# Reading a nanobody's interface with an immunity 8 family protein

The starting design is a nanobody (VHH) of 125 residues that has no reliable modelled position on its target, an immunity 8 family protein from an unclassified Bradyrhizobium.

Target sequence: MRATLKSLVPNDYPSLEQFTPDDEQNFGLWLTLDIGPADSDGAEIFQLLYCSPIWFHEHELGDGVRSGEHTVFTKIYDRHALVAFVESRVQACEGIDWHEIALKLSRLFHWEFDGYSPST

Starting design: QVQLVESGGGSVQAGGSLRLSCVASGDISSIYRYGWFRQAPGKEREGVAALSVRSGFAYYADSVKGRFTVSLDNAKNTVYLQMNSLKPEDTALYYCAAGIYTPRAGGRLDVDVYWGQGTQVTVSA

Folding the sequences together gives this model.
């Protein structure tokens, strides 16, 4: 079984093409990804923060330790590089079933069912 | 706001069956997942089963695979947990949960989890 990216959409904009940052070196963009099996129409929700390090410092860091998980950094906004990166990582995910694939994807993207895995 | 009401708990002998129901009401169109959790006295709450609304995939803890089945009746906004071949170790308070994406300032979607009050399942030897 292989994964495919069904959609990649900013949370506050109708499409990625309709987002243009005021400062290409200081931006943050929350994204919703629909990812599912390549051979079906079904999809599950994954989330990703796409931002510059300056933006992350100003908006996500407080007075403590903050994990950077499920965040993709760039110095300069480039939506084509973002899409290429995401598609490459999704297409590299293979597994015997969807659960195995979703666990692999969850290493980079925040999976909607994270925490529903069987306990050991 | 979402409200979840569980029913169908009770006492049963080992090897028996029960079906739990969870009726969702309120802003249910935003629900993207349902889950069943359980907690035995003195233990941590554990996930039992989950259902993705959009994909239709179901997920199960290893301890219940092949015995429990989660399903959704969209017409009734009701999620079910069919429990077969029950064992004394299945004794717990069972909770229904629903996950909803909500907007936050700055464009982030956050996950709010809504819980039912729970329904008791007791399995005697």
């Amino acid at each position: 079984m292989r994964a495919t990216l069904k959609s990649l959409v900013p949370n506050d904009y109708p499409s990625l093409e309709q987002f243009t940052p005021d400062d290409e070196q200081n931006f943050g963009l929350w994204l919703t990804l629909d990812i599912g099996p390549a051979d079906s129409d079904g999809a599950e929700i994954f989330q990703l923060l796409y931002c510059s390090p300056i933006w992350f410092h100003e908006h996500e860091l407080g007075d403590g330790v903050r994990s950077g998980e499920h965040t993709v950094f760039t110095k300069i906004y480039d939506r084509h590089a973002l899409v290429a990166f995401v598609e490459s990582r999704v297409q590299a995910c293979e597994g015997i079933d969807w659960h195995e694939i979703a666990l692999k994807l969850s290493r980079l993207f925040h999976w909607e069912f994270d925490g529903y895995s069987p306990s050991t | 706001q979402v409200q979840l009401v569980e029913s169908g708990g009770g006492s049963v002998q080992a090897g028996g069956s029960l079906r739990l129901s969870c009726v969702a009401s309120g802003d249910i169109s935003s629900i993207y997942r349902y889950g069943w959790f359980r907690q035995a006295p003195g233990k941590e709450r554990e996930g039992v089963a989950a259902l993705s609304v959009r994909s239709g995939f179901a997920y199960y803890a290893d301890s219940v695979k092949g015995r429990f089945t989660v399903s959704l009746d969209n017409a009734k906004n009701t999620v079910y947990l069919q429990m077969n071949s029950l064992k004394p170790e299945d004794t717990a308070l069972y909770y229904c949960a629903a996950g909803i994406y909500t907007p936050r300032a700055g464009g982030r979607l956050d996950v709010d989890v809504y819980w039912g009050q729970g329904t008791q399942v007791t399995v005697s030897a």

Every structure here, and every verdict on binding, is computed rather than measured. Each variant is built on the best design so far, called the incumbent. Residues are numbered sequentially along each chain, with no antibody numbering scheme.

## CDR2 and the surface around the target's Phe113

If the L51R variant were made, would it be expected to lose grip on the target?

Result: No, its predicted grip tightens, and it becomes the incumbent. With Leu51 in CDR2, the binder has no settled placement. With Arg51 it has one, although the arginine only grazes the target's Phe113. So faint a contact does not explain the gain.

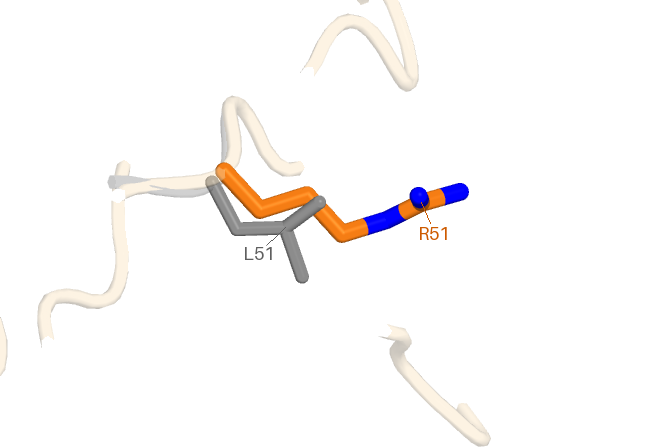
L51R is shown with the old side chain gray and the new one orange; target residues, blue in these close-ups, are too distant to be drawn here. The close-ups each come from a single predicted structure, whose polar contacts are dashed; some don't hold up in repeat predictions, and the text doesn't count them.

Does S52D give this binder better predicted affinity than the incumbent has?

Result: No, far poorer predicted affinity. The binder's Ser52 rests against the target's Phe113, whereas the Asp52 variant cannot be placed reliably. A carboxylate is costly to shield from water, and probably makes a poor neighbour for that aromatic ring.

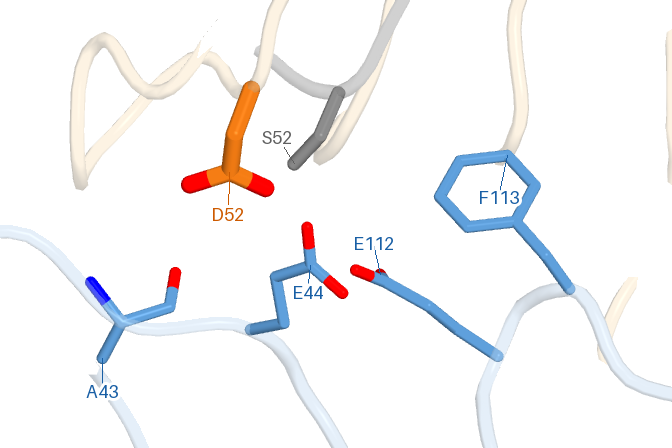
S52D is shown with the target's Ala43, Glu44, Glu112 and Phe113.

What happens to computed affinity when Y59Q+Y101F is introduced?

Result: Computed affinity falls sharply. In the incumbent, Tyr59 of CDR2 hydrogen-bonds to the target's Glu44 and lies against its His99, Trp111 and Phe113, while Tyr101 of CDR3 meets the target's Ile45. The variant has no dependable pose. Glutamine removes a broad ring and phenylalanine removes a hydroxyl, but this pairing cannot show which loss matters.

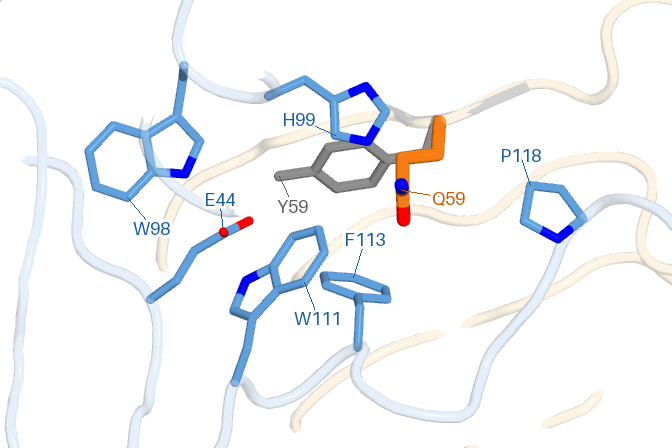
Y59Q is laid onto the earlier design's pose beside the target's Glu44, Trp98, His99, Trp111, Phe113 and Pro118.

Does S52F affect how the binder is predicted to bind?

Result: It seems to: predicted binding weakens greatly. A phenylalanine might look like a natural partner for the target's Phe113, yet replacing the serine that touches that ring leaves no convincing complex. Since charged and aromatic replacements both fare badly, the site may need something small.

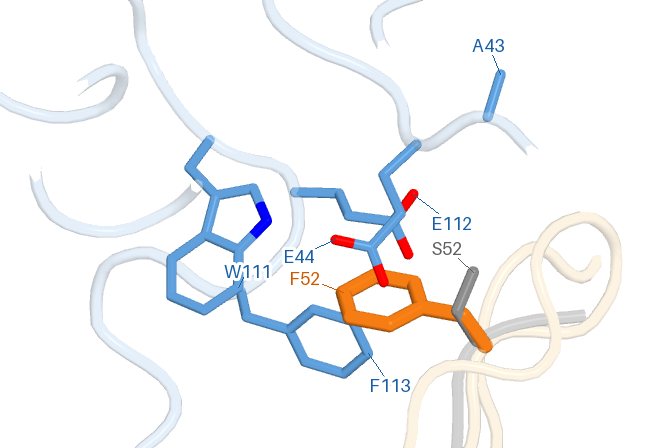
S52F is laid onto the earlier design's pose beside the target's Ala43, Glu44, Trp111, Glu112 and Phe113.

Would the F57W variant be expected to lose grip on the target?

Result: Yes, its modelled grip loosens a great deal. Phe57 in CDR2 sits against the target's Pro37 and Trp98, both good nonpolar partners for a ring. With Trp57 the binder's placement becomes uncertain, which suggests that the larger indole does not fit the same space.

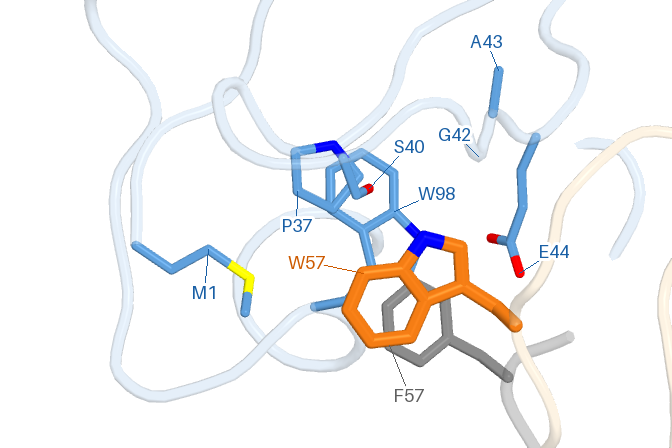
F57W is shown among target residues including Pro37, Gly42, Glu44 and Trp98.

Does R54M give better computed affinity than the incumbent has?

Result: No, much poorer computed affinity. Arg54 in CDR2 forms a salt bridge with the target's Asp34. Methionine is also long and flexible but carries no charge, and the variant finds no reliable pose. Losing the charge pair is the likely cause.

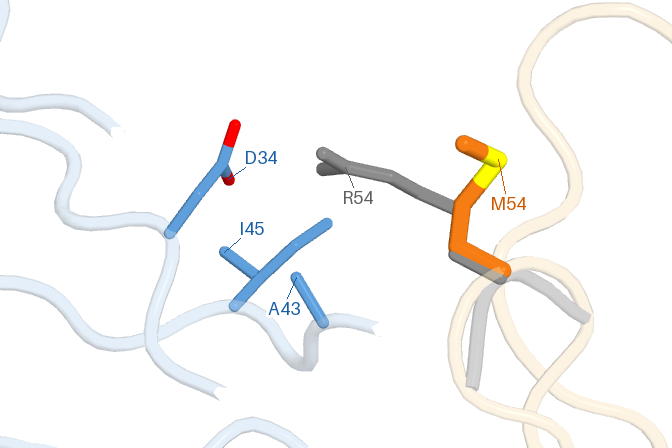
R54M is laid onto the earlier design's pose beside the target's Asp34, Ala43 and Ile45.

## CDR1 and CDR3, from the target's Glu112 to its Trp30

What happens to predicted affinity when R33G is introduced?

Result: Predicted affinity rises, and R33G joins L51R in the incumbent. Arg33 in CDR1 hydrogen-bonds to the backbone of the target's Glu112 and leans on its Phe113, a ring that Gly33 only brushes. The binder's neighbouring Tyr32 takes over both interactions, and its Tyr59 gains contact with the target's Trp98. Removing a long side chain may let the loops settle differently.

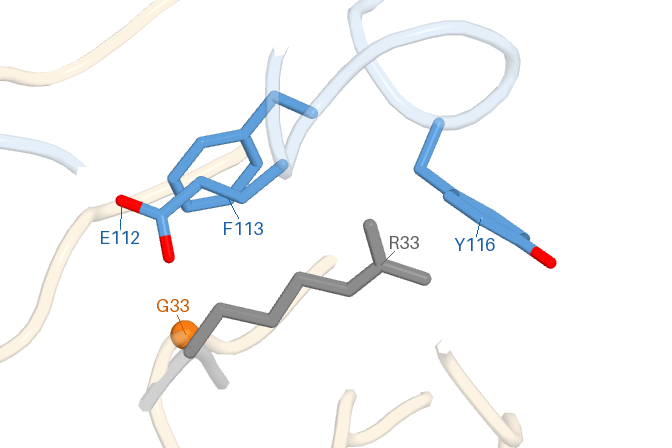
R33G is shown with the target's Glu112, Phe113 and Tyr116.

Does R108G affect modelled binding?

Result: It seems to: modelled binding weakens. Arg108 in CDR3 lies against the target's Trp30, though close to the like charge of the target's Arg66. Gly108 removes that possible repulsion but only skims the target's Asn11, Trp30 and Gln47. The binder's Arg104 picks up contact with Trp30, while its Gly107 loses a backbone hydrogen bond to the target's Asp12. The lost packing and bond apparently outweigh any electrostatic relief.

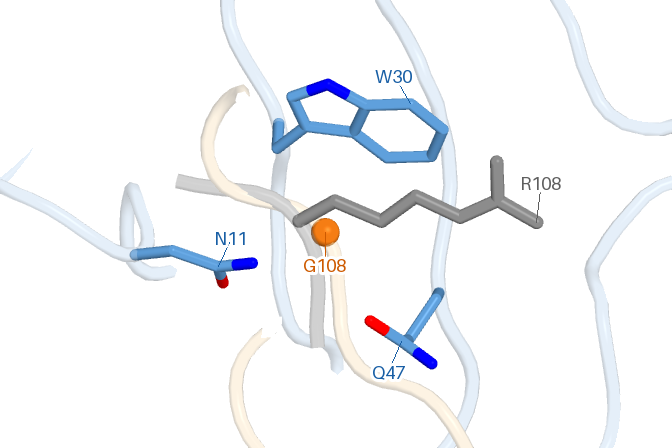
R108G is shown with the target's Asn11, Trp30 and Gln47.

## CDR2 and the binder's Tyr101

If the S52L+Y101F variant were made, would it be predicted to lose grip?

Result: Yes, its predicted grip loosens severely. In the incumbent, Ser52 touches the target's Phe113, and Tyr101 contacts the target's Ile45 and Glu112, hydrogen-bonding to the latter. The variant has no trustworthy placement. Leucine may crowd its site, and phenylalanine lacks a hydroxyl to bond with, but the two effects cannot be separated.

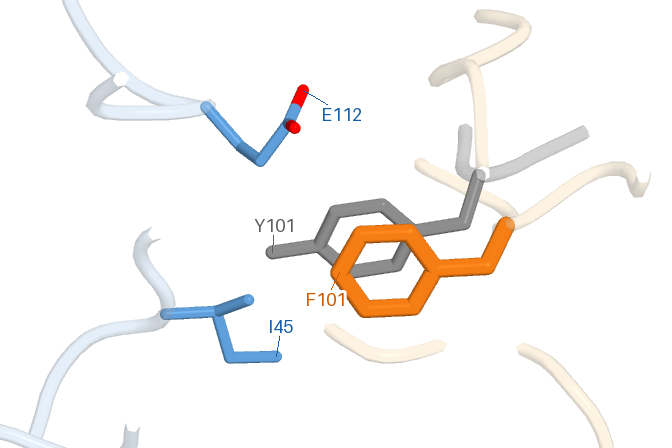
Y101F is shown with the target's Ile45 and Glu112.

Does R51L give better predicted affinity than the incumbent has?

Result: No, about equal predicted affinity, so Arg51 stays. Either residue makes only glancing contact with the target's Phe113. Elsewhere, the binder's Arg108 is no longer close to the target's Arg66, with no evident benefit. This edit undoes L51R, so an edit that helps in one background can be dispensable in another, here one carrying Gly33.

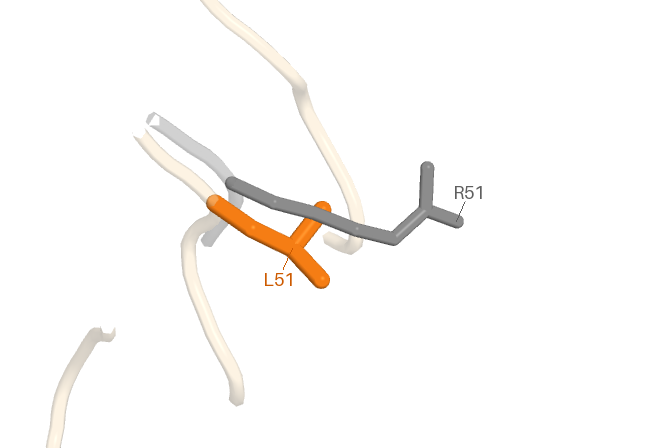
R51L is shown with no target residue near enough to be drawn.

What happens to modelled affinity when S52V is introduced?

Result: Modelled affinity falls steeply. Valine is only modestly larger than the serine beside the target's Phe113, yet the binder again loses its defined pose. The branched shape, the missing hydroxyl or both could be responsible.

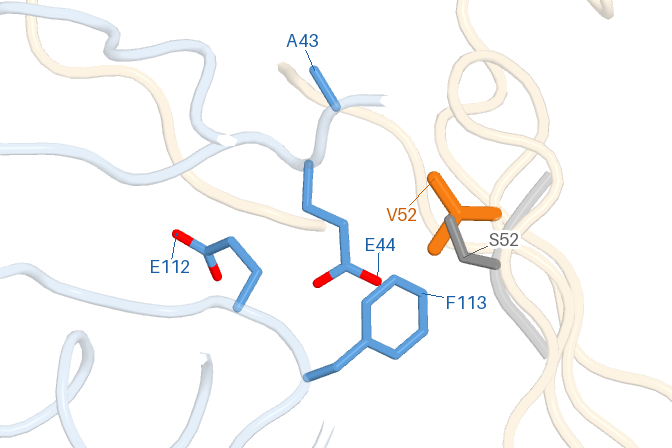
S52V is shown with the target's Ala43, Glu44, Glu112 and Phe113.

Does Y59T affect computed binding?

Result: It seems to: computed binding weakens drastically. The incumbent's Tyr59 hydrogen-bonds to the target's Glu44 and nestles among its Trp98, His99, Trp111, Phe113 and Pro118. With Thr59 no reliable complex emerges. Threonine keeps a hydroxyl, but probably has neither the reach for that bond nor the surface to cover those rings. Here position 59 changes alone, which isolates its importance.

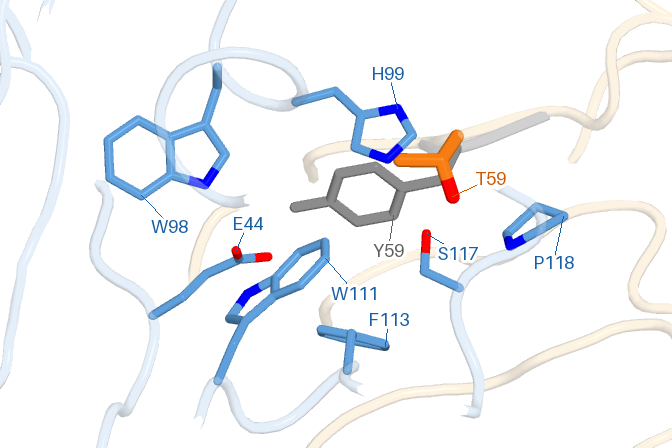
Y59T is laid onto the earlier design's pose beside target residues including Glu44, Trp98, His99, Trp111, Phe113 and Pro118.

## CDR3, CDR1 and the target's Tyr116

Would the V111T variant be expected to lose grip on the target?

Result: No, its expected grip tightens, and V111T is carried forward. Val111 in CDR3 has no lasting contact with the target, while Thr111 lightly touches the target's His110 and Glu112. The backbone of the binder's Gly35 gains a hydrogen bond to the target's Tyr116, and the binder's Ser55 loses contact with the target's Glu44. Threonine is a polar near-match for valine in shape, so the benefit may come from a subtle repositioning.

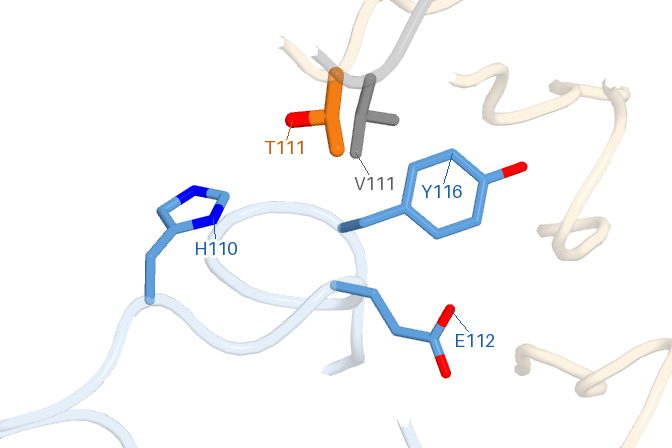
V111T is shown with the target's His110, Glu112 and Tyr116.

Does D110E give better modelled affinity than the incumbent has?

Result: No, poorer modelled affinity. Neither Asp110 nor Glu110 in CDR3 keeps contact with the target. Even so, the binder's Gly35 and Ala97 lose backbone hydrogen bonds to the target's Tyr116, and its Tyr101 loses the bond to the target's Glu112. The charge is unchanged, so the extra length may disturb the shape of the loop.

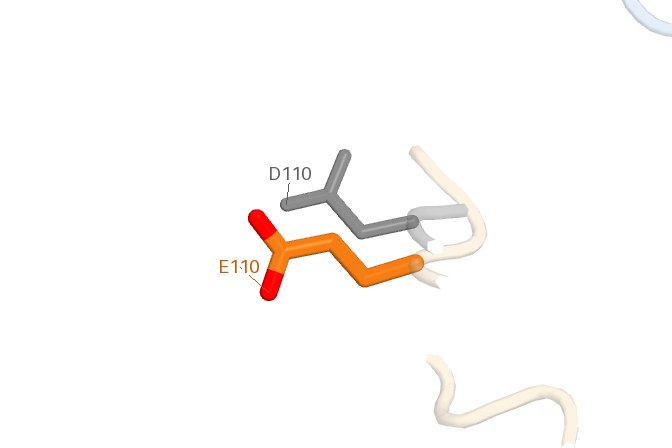
D110E is shown with no target residue within drawing range.

What happens to predicted affinity when G33I+P103L is introduced?

Result: Predicted affinity rises, and both edits enter the incumbent. In CDR1, Gly33 offers a backbone hydrogen bond to the target's Tyr116, whereas Ile33 sets a nonpolar side chain against both that ring and the target's Phe113. In CDR3, Pro103 has no persistent contact, and Leu103 just reaches the target's Asn11.

Elsewhere, the binder's Ser52 gains a hydrogen bond to the target's Glu112, and its Phe57 and Ala61 meet the target's Phe113 and Pro118, respectively. The binder's Tyr32 gives up its bond to the Glu112 backbone and its contact with Phe113, and its Gly35 loses the bond to Tyr116. The isoleucine's packing is a plausible contributor, but neither edit is tested alone.

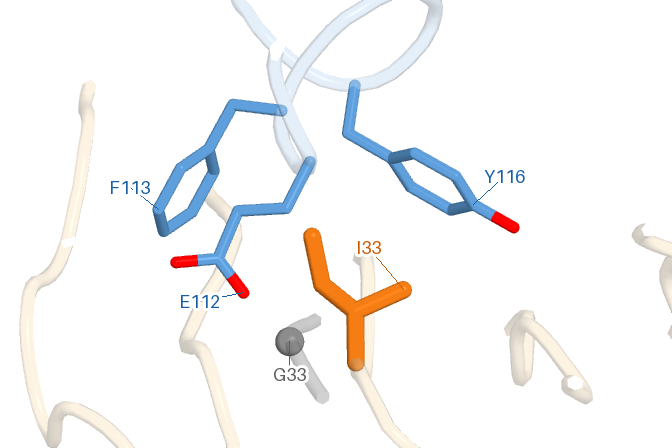
G33I is shown with the target's Glu112, Phe113 and Tyr116.

## The whole interface

The best design overall carries R33I+L51R+P103L+V111T relative to the start. It is predicted to bind far better than the starting design, though confidence in its modelled interface is only moderate.

Final design: QVQLVESGGGSVQAGGSLRLSCVASGDISSIYIYGWFRQAPGKEREGVAARSVRSGFAYYADSVKGRFTVSLDNAKNTVYLQMNSLKPEDTALYYCAAGIYTLRAGGRLDTDVYWGQGTQVTVSA

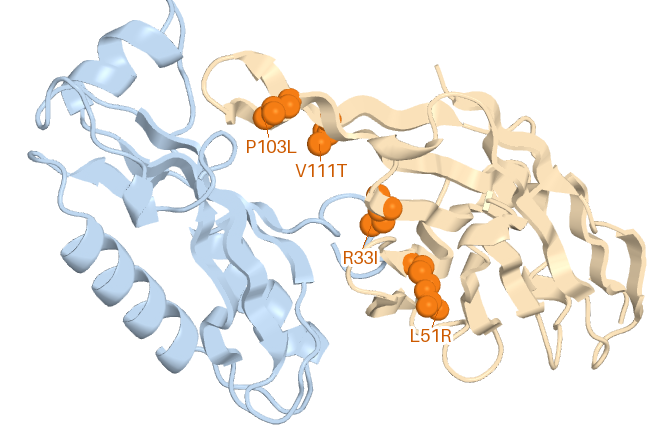
The final complex is shown with the target pale blue, the binder pale orange and the side chains that differ from the start as orange spheres.

The predictions favor a binder that covers the target's aromatic Phe113 and Tyr116 and supplies polar partners for its acidic residues. CDR2 carries much of this. It calls for a small serine at 52, beside the target's Phe113 and Glu112, and a positive arginine at 54, paired with the target's Asp34. Phenylalanine suits position 57, against the target's Trp98. Tyrosine suits 59, where it bonds to the target's Glu44 and Trp98 while covering its His99, Trp111 and Phe113.

In CDR1, position 33 does better with glycine than with arginine, and better again with isoleucine when Leu103 accompanies it. In CDR3, the predictions favor Arg108 against the target's Trp30, where in the final model it also forms a salt bridge with the target's Glu60. They favor the binder's short, polar Asp110 and Thr111 too, probably for indirect reasons.

The edits predicted to be worth avoiding are added bulk or charge at binder position 52, loss of charge at 54, a larger ring at 57, loss of the ring at 59, glycine at 108 and a longer acid at 110.